# Design review: an antibody Fv against ribonuclease P protein

The starting design is an antibody Fv that sits across the ribonuclease P protein component of a Rhodocyclaceae bacterium, touching it with both chains.

Target: MAENTRFRPGQRLHQASEFSAVFKNRRVLRSRLFDLHWRSSMPGQELQTSRLGLVIPKRLARRAVMRNLMKRIAREAFRHRLVMLPPMDLVLKLARKPALIPGEPGLVHPADKVFRQQLAEEIDALLLSLPGVAAHAVRADAPLKAD

Starting design: VH: QVQLVQSGAEVKKPGASVKVSCKASGYTFYIFEMSWVRQAPGQGLEWMGVIGQGRPPEYAQKLQGRVTMTTDTSTSTAYMELRSLRSDDTAVYYCARLIEDRLDVWGQGTTVTVSS VL: DIQMTQSPSSLSASVGDRVTITCRASEDISDFLSWYQQKPGKAPKLLIYAANYLQTGVPSRFSGSGSGTDFTLTISSLQPEDFATYYCQQGYSGITFGQGTKLEIK

Modelled complex:
């Protein structure tokens, strides 16, 4: 088994119709760089677990190494929060060109530790803002692990 | 804990301007947007606008042209400036963190009194 | 602008009562509705969002229901600390508050 099996096929949105269903719900949490679209279980179809779709437009992140970094960070954050999430479909969309927080040292580059930490922190904050998550997240014995 | 701490009360004359500050702590300020809401004495809540990092500000149509909202990320502080003050601008002014469509954390409020 | 109309404007009730406050939107706002509690001299406090999600730290006696244009806040067993003014708020297009409902001790 390869390491990449940690984000399993049942935890992904695959079909264009699945992405469209999330977007048509019009529920969106917005941050500096990302829009996190969400939708709960459909009537008559109960979700067993949350699923994640990713939209990283080439016009905003031209280099594949950058897009792959963002996808990896997003999948890791999602996996770490999965047990805390109510069952829902999620689409994380890059909405602006990647940037550092103004006045912070570092480079907008996949290898830069400050940049990677800012991406991880931002995506994690979006996941924690989803409905129902706050009731799970206040447990003192569930420490948040930073990568 | 998440906290929003606002600047102190102000007394202004008609035609003046006021700038209220809102210092955030306990969360990463630049990630989420900040809204401003006011409440005239004995009245309900009136939304004024919203500002966030990397997004254009949006103002209530009634206040367009008189209000400016800014942020200073280095100090985790949001500002609301209201110009050309009138007596009916007398109110308590609140900052509140906007998550999606909800205002989940509020400042303590800043009383602005506009008197002739 | 989407107008939000609350009913009743004021309400008297006793500790232990079940209280219902309603909110009507001038157009379909789906489930983009929040409820707030405000005590005199204090900032509003978020109770319910997305029509029926309970905010962290809010007692379970508070609940919300509805979608579209008609929404309800329910307090299942009124406590002394629940006497306050309650506001609904739409977030479908801009942000608009209802005029408030004052809940008083009987």
């Amino acid at each position: 088994m390869a390491e990449n099996t940690r984000f399993r096929p049942g935890q992904r949105l695959h079909q264009a119709s699945e992405f469209s269903a999330v977007f048509k719900n019009r529920r969106v949490l917005r941050s500096r760089l990302f829009d996190l679209h969400w939708r709960s279980s459909m009537p008559g179809q109960e979700l067993q677990t949350s699923r994640l779709g990713l939209v990283i437009p080439k016009r905003l992140a031209r280099r594949a190494v950058m897009r792959n970094l963002m996808k990896r960070i997003a999948r890791e954050a999602f996996r770490h929060r999965l047990v805390m999430l109510p069952p829902m479909d999620l689409v994380l969309k890059l909405a602006r060109k990647p940037a550092l927080i103004p006045g912070e040292p570092g480079l907008v580059h996949p290898a830069d530790k400050v940049f990677r930490q800012q991406l991880a922190e931002e995506i994690d904050a979006l996941l924690l803002s989803l409905p129902g998550v706050a009731a799970h997240a206040v447990r003192a014995d569930a420490p948040l692990k930073a990568d | 804990q998440v906290q929003l701490v606002q600047s102190g009360a102000e007394v202004k004359k008609p035609g003046a301007s006021v700038k209220v500050s809102c210092k955030a702590s306990g969360y990463t300020f630049y990630i989420f947007e900040m809204s401003w809401v006011r409440q005239a004495p004995g009245q309900g809540l009136e939304w004024m606008g919203v500002i966030g990092q990397g997004r254009p500000p949006e103002y209530a149509q009634k206040l367009q042209g008189r209000v400016t909202m800014t942020t200073d990320t280095s100090t985790s502080t949001a500002y609301m400036e209201l110009r050309s003050l009138r007596s009916d601008d007398t109110a308590v002014y609140y900052c509140a963190r906007l998550i999606e469509d909800r205002l989940d954390v509020w400042g303590q409020g800043t009383t602005v009194t506009v008197s002739s | 602008d989407i107008q939000m109309t609350q009913s009743p404007s004021s309400l008297s009730a006793s500790v232990g009562d079940r209280v219902t406050i309603t909110c009507r939107a001038s157009e379909d706002i789906s489930d983009f509705l929040s409820w707030y509690q405000q005590k005199p001299g204090k900032a509003p406090k978020l109770l319910i969002y997305a029509a029926n999600y309970l905010q962290t730290g809010v007692p379970s006696r508070f609940s919300g229901s509805g979608s579209g244009t008609d929404f309800t806040l329910t307090i299942s067993s009124l406590q002394p600390e629940d006497f306050a003014t309650y506001y609904c708020q739409q977030g479908y297009s801009g942000i608009t508050f209802g005029q408030g409902t004052k809940l008083e001790i009987k």

Numbering is sequential along each chain. Binder residues are marked heavy or light, and unmarked residues are the target's.

CDR-H3 meets R27, V28 and W38. CDR-H1 lies along the helix bearing E121 and A125, and CDR-H2 faces R30, R32 and R96. The light chain covers R26, R27 and the P131 loop.

Structures and outcomes here all come from computational prediction, and none is measured.

## 1. Heavy T28S and light Y53H

Heavy T28 in CDR-H1 hydrogen-bonds to E121, and light Y53 in CDR-L2 rests against P131. The candidate yields a predicted affinity gain and becomes the current lead.

Heavy S28 has no stable contact, light H53 keeps P131, and heavy Q53 gains a hydrogen bond to the R30 backbone. This comparison cannot separate the two edits.

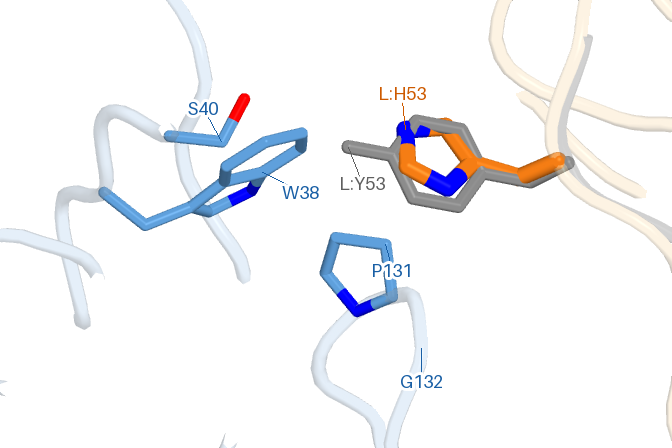
Light Y53H beside target W38, P131 and G132, with the old side chain gray, the new one orange and target residues blue. Each close-up shows one of several predicted models, with close polar atoms joined by dashes; some don't hold up in repeat predictions, and the text doesn't count them.

## 2. Light F32P and light A50N

Light F32 in CDR-L1 lies against R26 and R27, while light A50 in CDR-L2 grazes R27. Predicted affinity goes down.

Light N50 hydrogen-bonds to R27, but the proline hardly reaches it, and light D31 loses its backbone bond there. Losing the aromatic surface may outweigh the new bond.

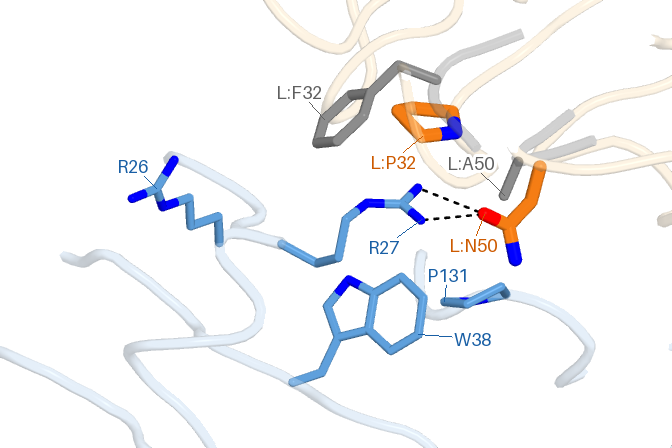
Light F32P and A50N near target R26 and R27.

## 3. Light T56R

Consider light T56R, at a CDR-L2 position touching A134. It leaves predicted binding about the same and is not kept.

The arginine only brushes A135, suggesting a peripheral position that contributes little.

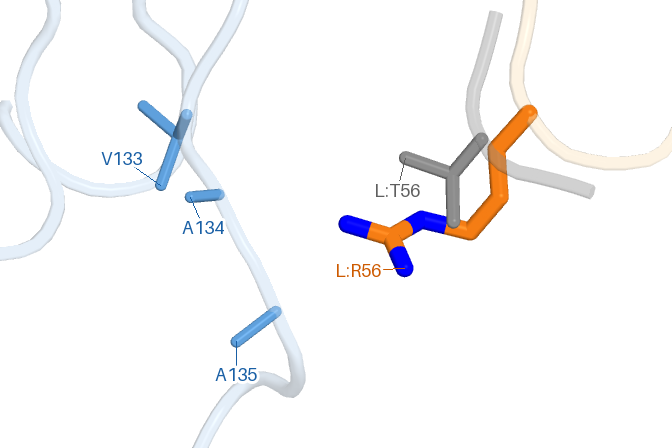
Light T56R near target A134 and A135.

## 4. Heavy Q53W and light A50E

Heavy Q53 in CDR-H2 touches S31 and R32, bonds to the R30 backbone, and reaches R96 through its own backbone. Light A50 skims R27. The result is a large predicted affinity loss.

No reliable pose emerges. Tryptophan may crowd a polar site, though the glutamate could also be responsible.

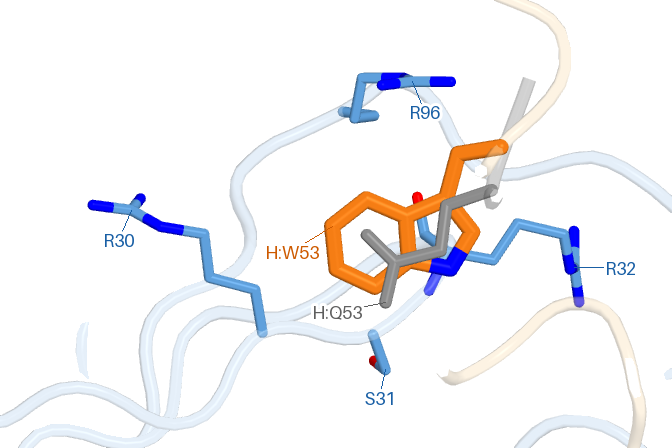
Heavy Q53W laid onto the current lead's pose, near target R30, S31, R32 and R96.

## 5. Light F32Y and light Y49L

Light F32 contacts R26 and R27, and framework residue light Y49 leans on P131. Predicted affinity drops sharply.

The binder's placement becomes uncertain. Aromatic faces suit proline rings, so leucine may be a poor substitute, but the added hydroxyl at light 32 is not ruled out.

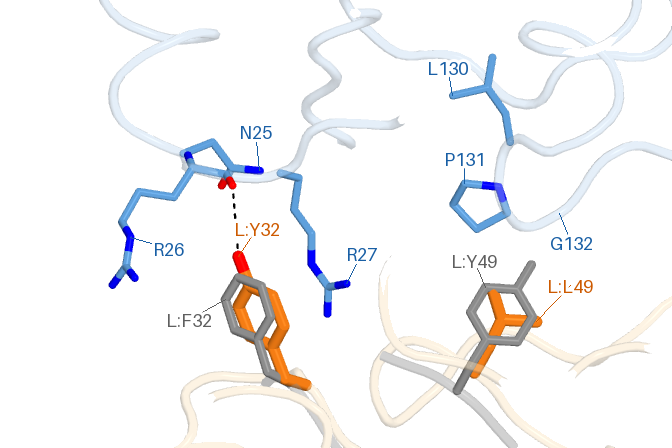
Light F32Y and Y49L near target R26, R27 and P131.

## 6. Light Y92M

Take light Y92M in CDR-L3, where tyrosine lies against R26 and hydrogen-bonds to it through side chain and backbone. The edit hurts predicted binding.

Methionine makes only glancing contact with R26, and both bonds disappear. That arginine probably favors a flat ring with a polar tip.

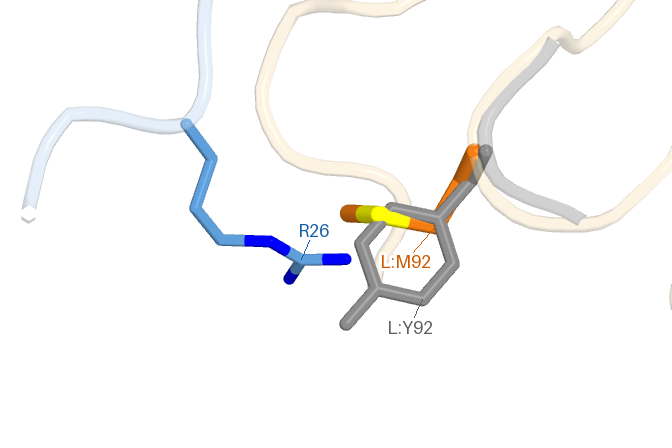
Light Y92M beside target R26.

## 7. Heavy E100V

Heavy E100 in CDR-H3 forms a salt bridge with R27 and hydrogen-bonds to W38 and the V28 backbone. Valine brings a large predicted affinity loss.

The model finds no dependable pose. A short, nonpolar side chain can make none of those bonds, so the carboxylate is likely an anchor.

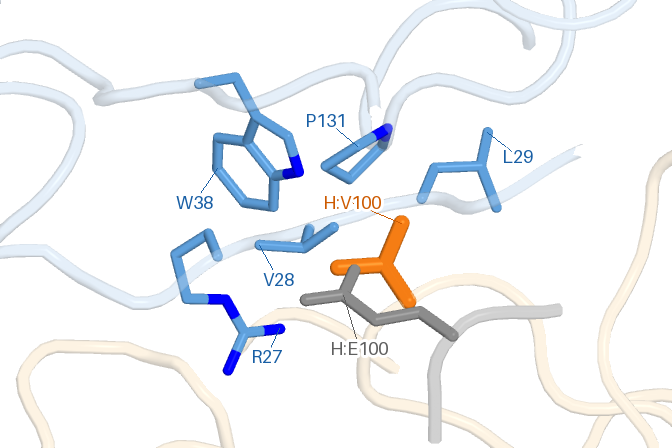
Heavy E100V among target R27, V28 and W38.

## 8. Heavy Y30E and heavy D101P

Heavy Y30 in CDR-H1 touches R32 and I101 and hydrogen-bonds to E121. Heavy D101 in CDR-H3 forms a salt bridge with R27. Predicted affinity falls steeply.

The new contacts cannot be trusted. Glutamate might repel E121, while proline removes a charge and may distort CDR-H3.

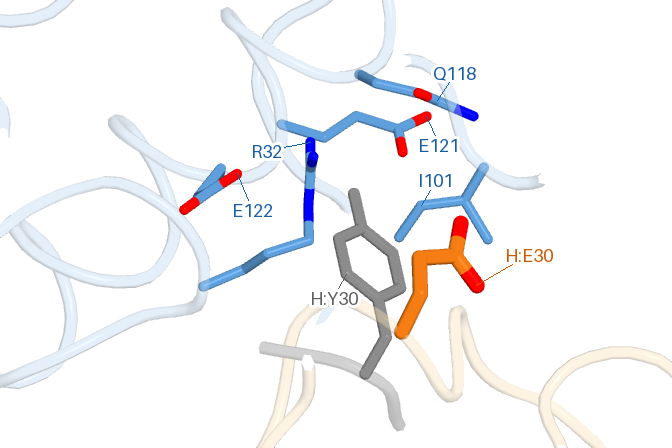
Heavy Y30E near target R32, I101 and E121.

## 9. Heavy I99M and heavy D101G

Consider two CDR-H3 edits, where heavy I99 touches S129 and heavy D101 pairs with R27. Together they badly hurt predicted binding.

The pose is unresolved. Loss of the acid at heavy 101, shared with the previous candidate, is a plausible cause, although neither candidate isolates it.

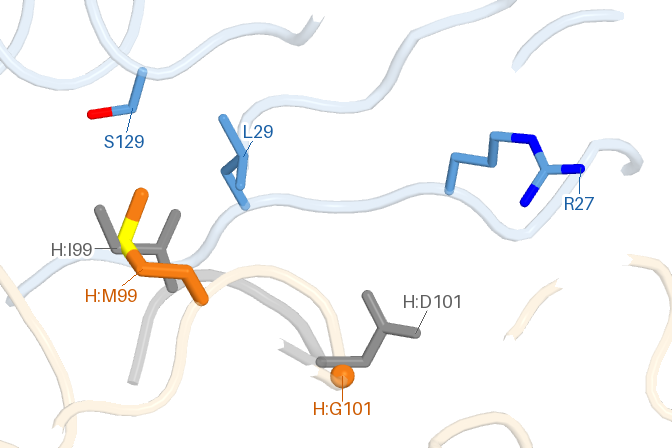
Heavy I99M and D101G near target R27, L29 and S129.

## 10. Light Y49D

This edit replaces the ring resting on P131 with aspartate. The outcome is a large predicted affinity loss.

No convincing complex forms. This single edit, consistent with the earlier leucine candidate, suggests that P131 needs an aromatic partner at light 49.

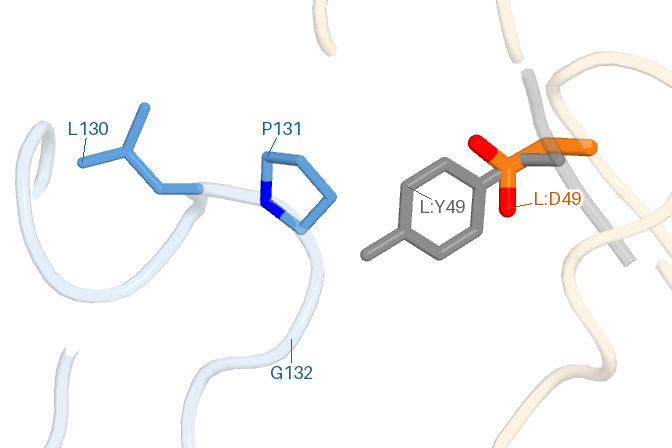
Light Y49D near target L130, P131 and G132.

## 11. Light H53Y

Light H53, which contacts P131, reverts to the starting tyrosine. Predicted affinity goes up, making this the current lead.

Tyrosine also contacts P131, and light F32 slips off R26, so the contacts do not explain the gain. Only heavy T28S now differs from the start, which credits it with the first candidate's improvement.

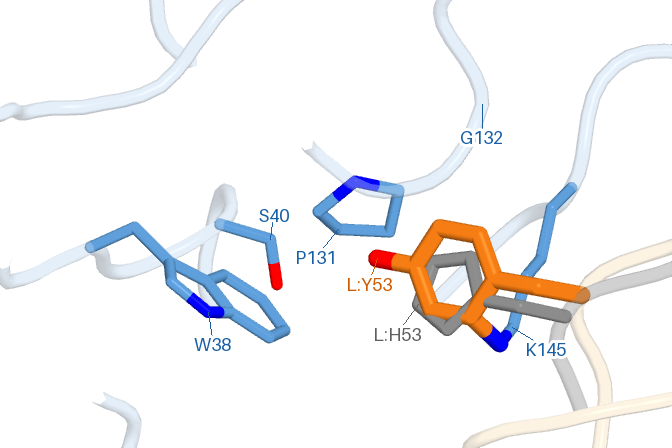
Light H53Y near target W38, P131 and G132.

## 12. Heavy R55E and light F32L

Take heavy R55 in CDR-H2, close to the like charges of R30 and R96, and light F32, which touches R27. Editing both greatly weakens predicted binding.

No credible pose remains. Reversing the charge might be expected to ease repulsion, but the arginine, the aromatic ring or both apparently matter more.

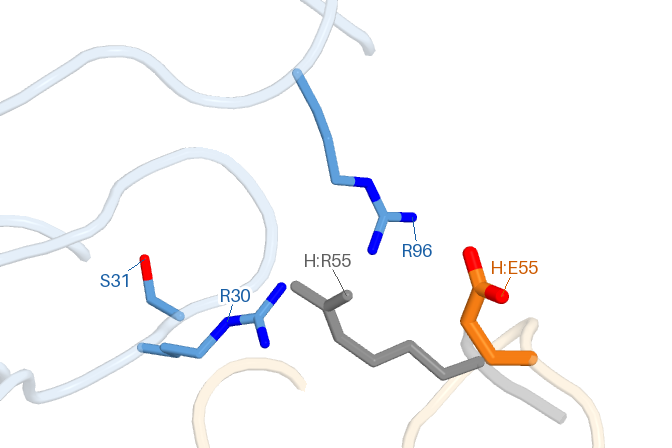
Heavy R55E laid onto the current lead's pose, near target R30, S31 and R96.

## 13. Heavy Q53E and light S93K

Heavy Q53 now only grazes R32 and R96, and light S93 in CDR-L3 has no lasting contact. The pair gives a predicted affinity gain, and both edits join the current lead.

Heavy E53 settles against R32 and P102. Heavy I31 gains a backbone bond with R32, while heavy R55 bonds to the S31 backbone and touches R96. An acid plausibly suits this basic patch, but light K93, though still without steady contact, may contribute.

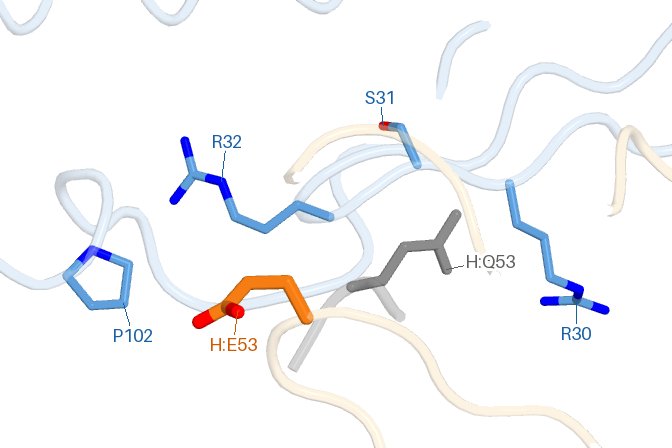
Heavy Q53E near target R30, R32 and P102.

## 14. Heavy G54N and heavy D101E

Heavy G54 in CDR-H2 bonds to R96 through its backbone, and heavy D101 pairs with R27. Predicted affinity goes down.

Both interactions survive, and heavy N54 adds contact with R32, so the contacts offer no clear explanation. Either larger side chain might strain its loop.

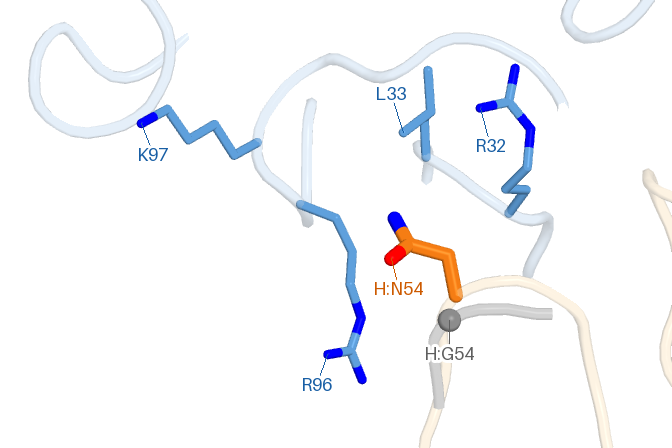
Heavy G54N near target R32 and R96.

## 15. Heavy F32M and heavy R55Y

Consider heavy F32 in CDR-H1, which rests on A125, and heavy R55, which lies against R30 and R96, bonds to the S31 backbone and forms a salt bridge with D35. The edits severely hurt predicted binding.

Methionine only skims A125 and S129. Tyrosine stays against both arginines but trades the salt bridge for a hydrogen bond and loses S31. Heavy I31 also loses its backbone bond with R32. Either edit could drive the decline.

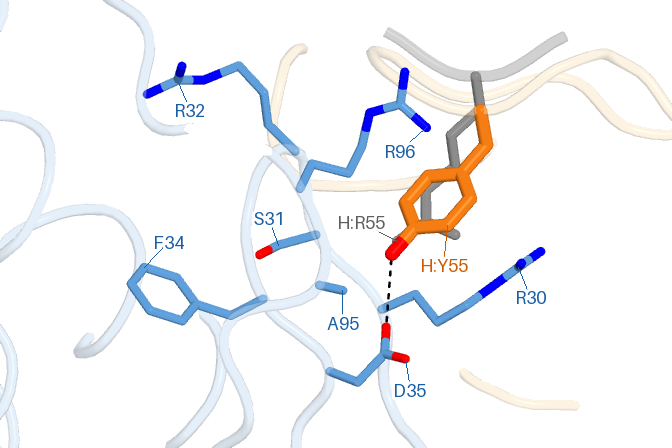
Heavy R55Y among target R30, S31, D35 and R96.

## 16. Heavy G54D

Aspartate replaces the glycine whose backbone bonds to R96. The result is a predicted affinity loss.

Heavy D54 touches R32 and R96, but the backbone bond is gone. Alongside the asparagine candidate, this suggests that glycine's backbone freedom matters more than added contact or complementary charge.

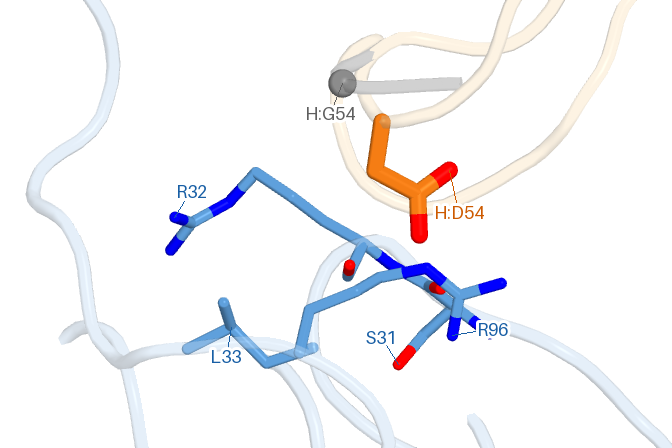
Heavy G54D near target R32 and R96.

## 17. Heavy I31L and light Y92R

Heavy I31 in CDR-H1 nestles against E121, E122 and A125 and shares a backbone bond with R32. Light Y92 hydrogen-bonds to R26. Predicted affinity goes down sharply.

Leucine keeps only E122, and heavy F32 loses A125. Light R92 touches R26 without hydrogen bonds, bringing like charges together. Altered branching and repulsion may both contribute.

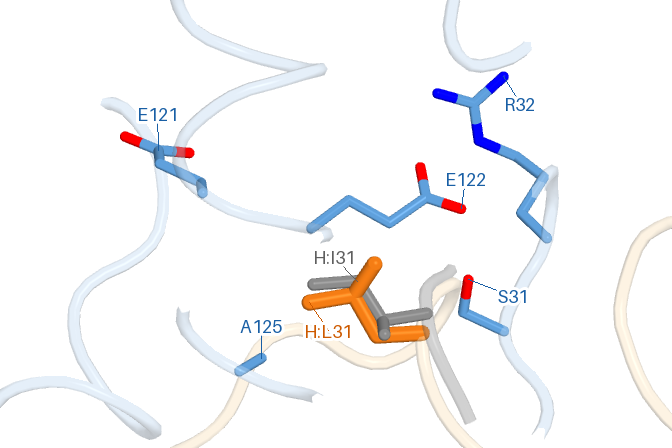
Heavy I31L near target R32, E121, E122 and A125.

## What this target wants from a binder

The best design is candidate 13, carrying heavy T28S, heavy Q53E and light S93K. Its predicted binding is far better than the start's, and its interface is modelled with confidence.

Final design: VH: QVQLVQSGAEVKKPGASVKVSCKASGYSFYIFEMSWVRQAPGQGLEWMGVIGEGRPPEYAQKLQGRVTMTTDTSTSTAYMELRSLRSDDTAVYYCARLIEDRLDVWGQGTTVTVSS VL: DIQMTQSPSSLSASVGDRVTITCRASEDISDFLSWYQQKPGKAPKLLIYAANYLQTGVPSRFSGSGSGTDFTLTISSLQPEDFATYYCQQGYKGITFGQGTKLEIK

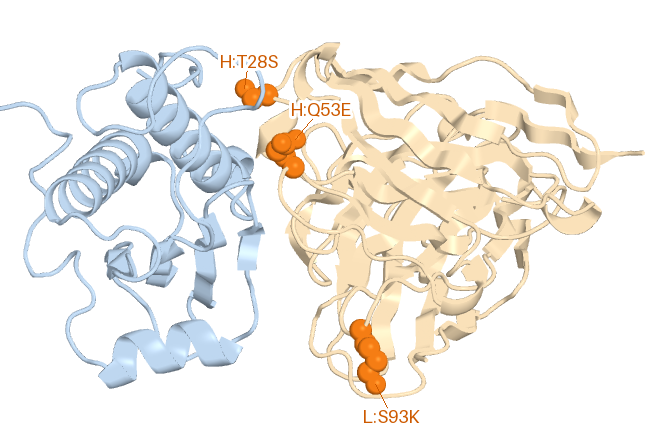
The final complex, with the target pale blue, the binder pale orange and side chains that differ from the start as orange spheres.

The predictions favor an acidic CDR-H3 flanked by aromatic light-chain residues. Single edits support glutamate at heavy 100 for R27, V28 and W38, tyrosines at light 49 and 53 for P131, and tyrosine at light 92 for R26. They also favor glycine at heavy 54 and serine at heavy 28, which hydrogen-bonds to E121 in the final model.

Paired edits more tentatively favor acids at heavy 53 and 101, arginine at heavy 55 for D35, isoleucine at heavy 31, and aromatic rings at heavy 30, heavy 32 and light 32.

The predictions argue against removing the CDR-H3 acids, replacing those rings with nonaromatic side chains, or adding a side chain at heavy 54. Although this surface is rich in arginine, a nearby positive charge is not reason enough to introduce an acid.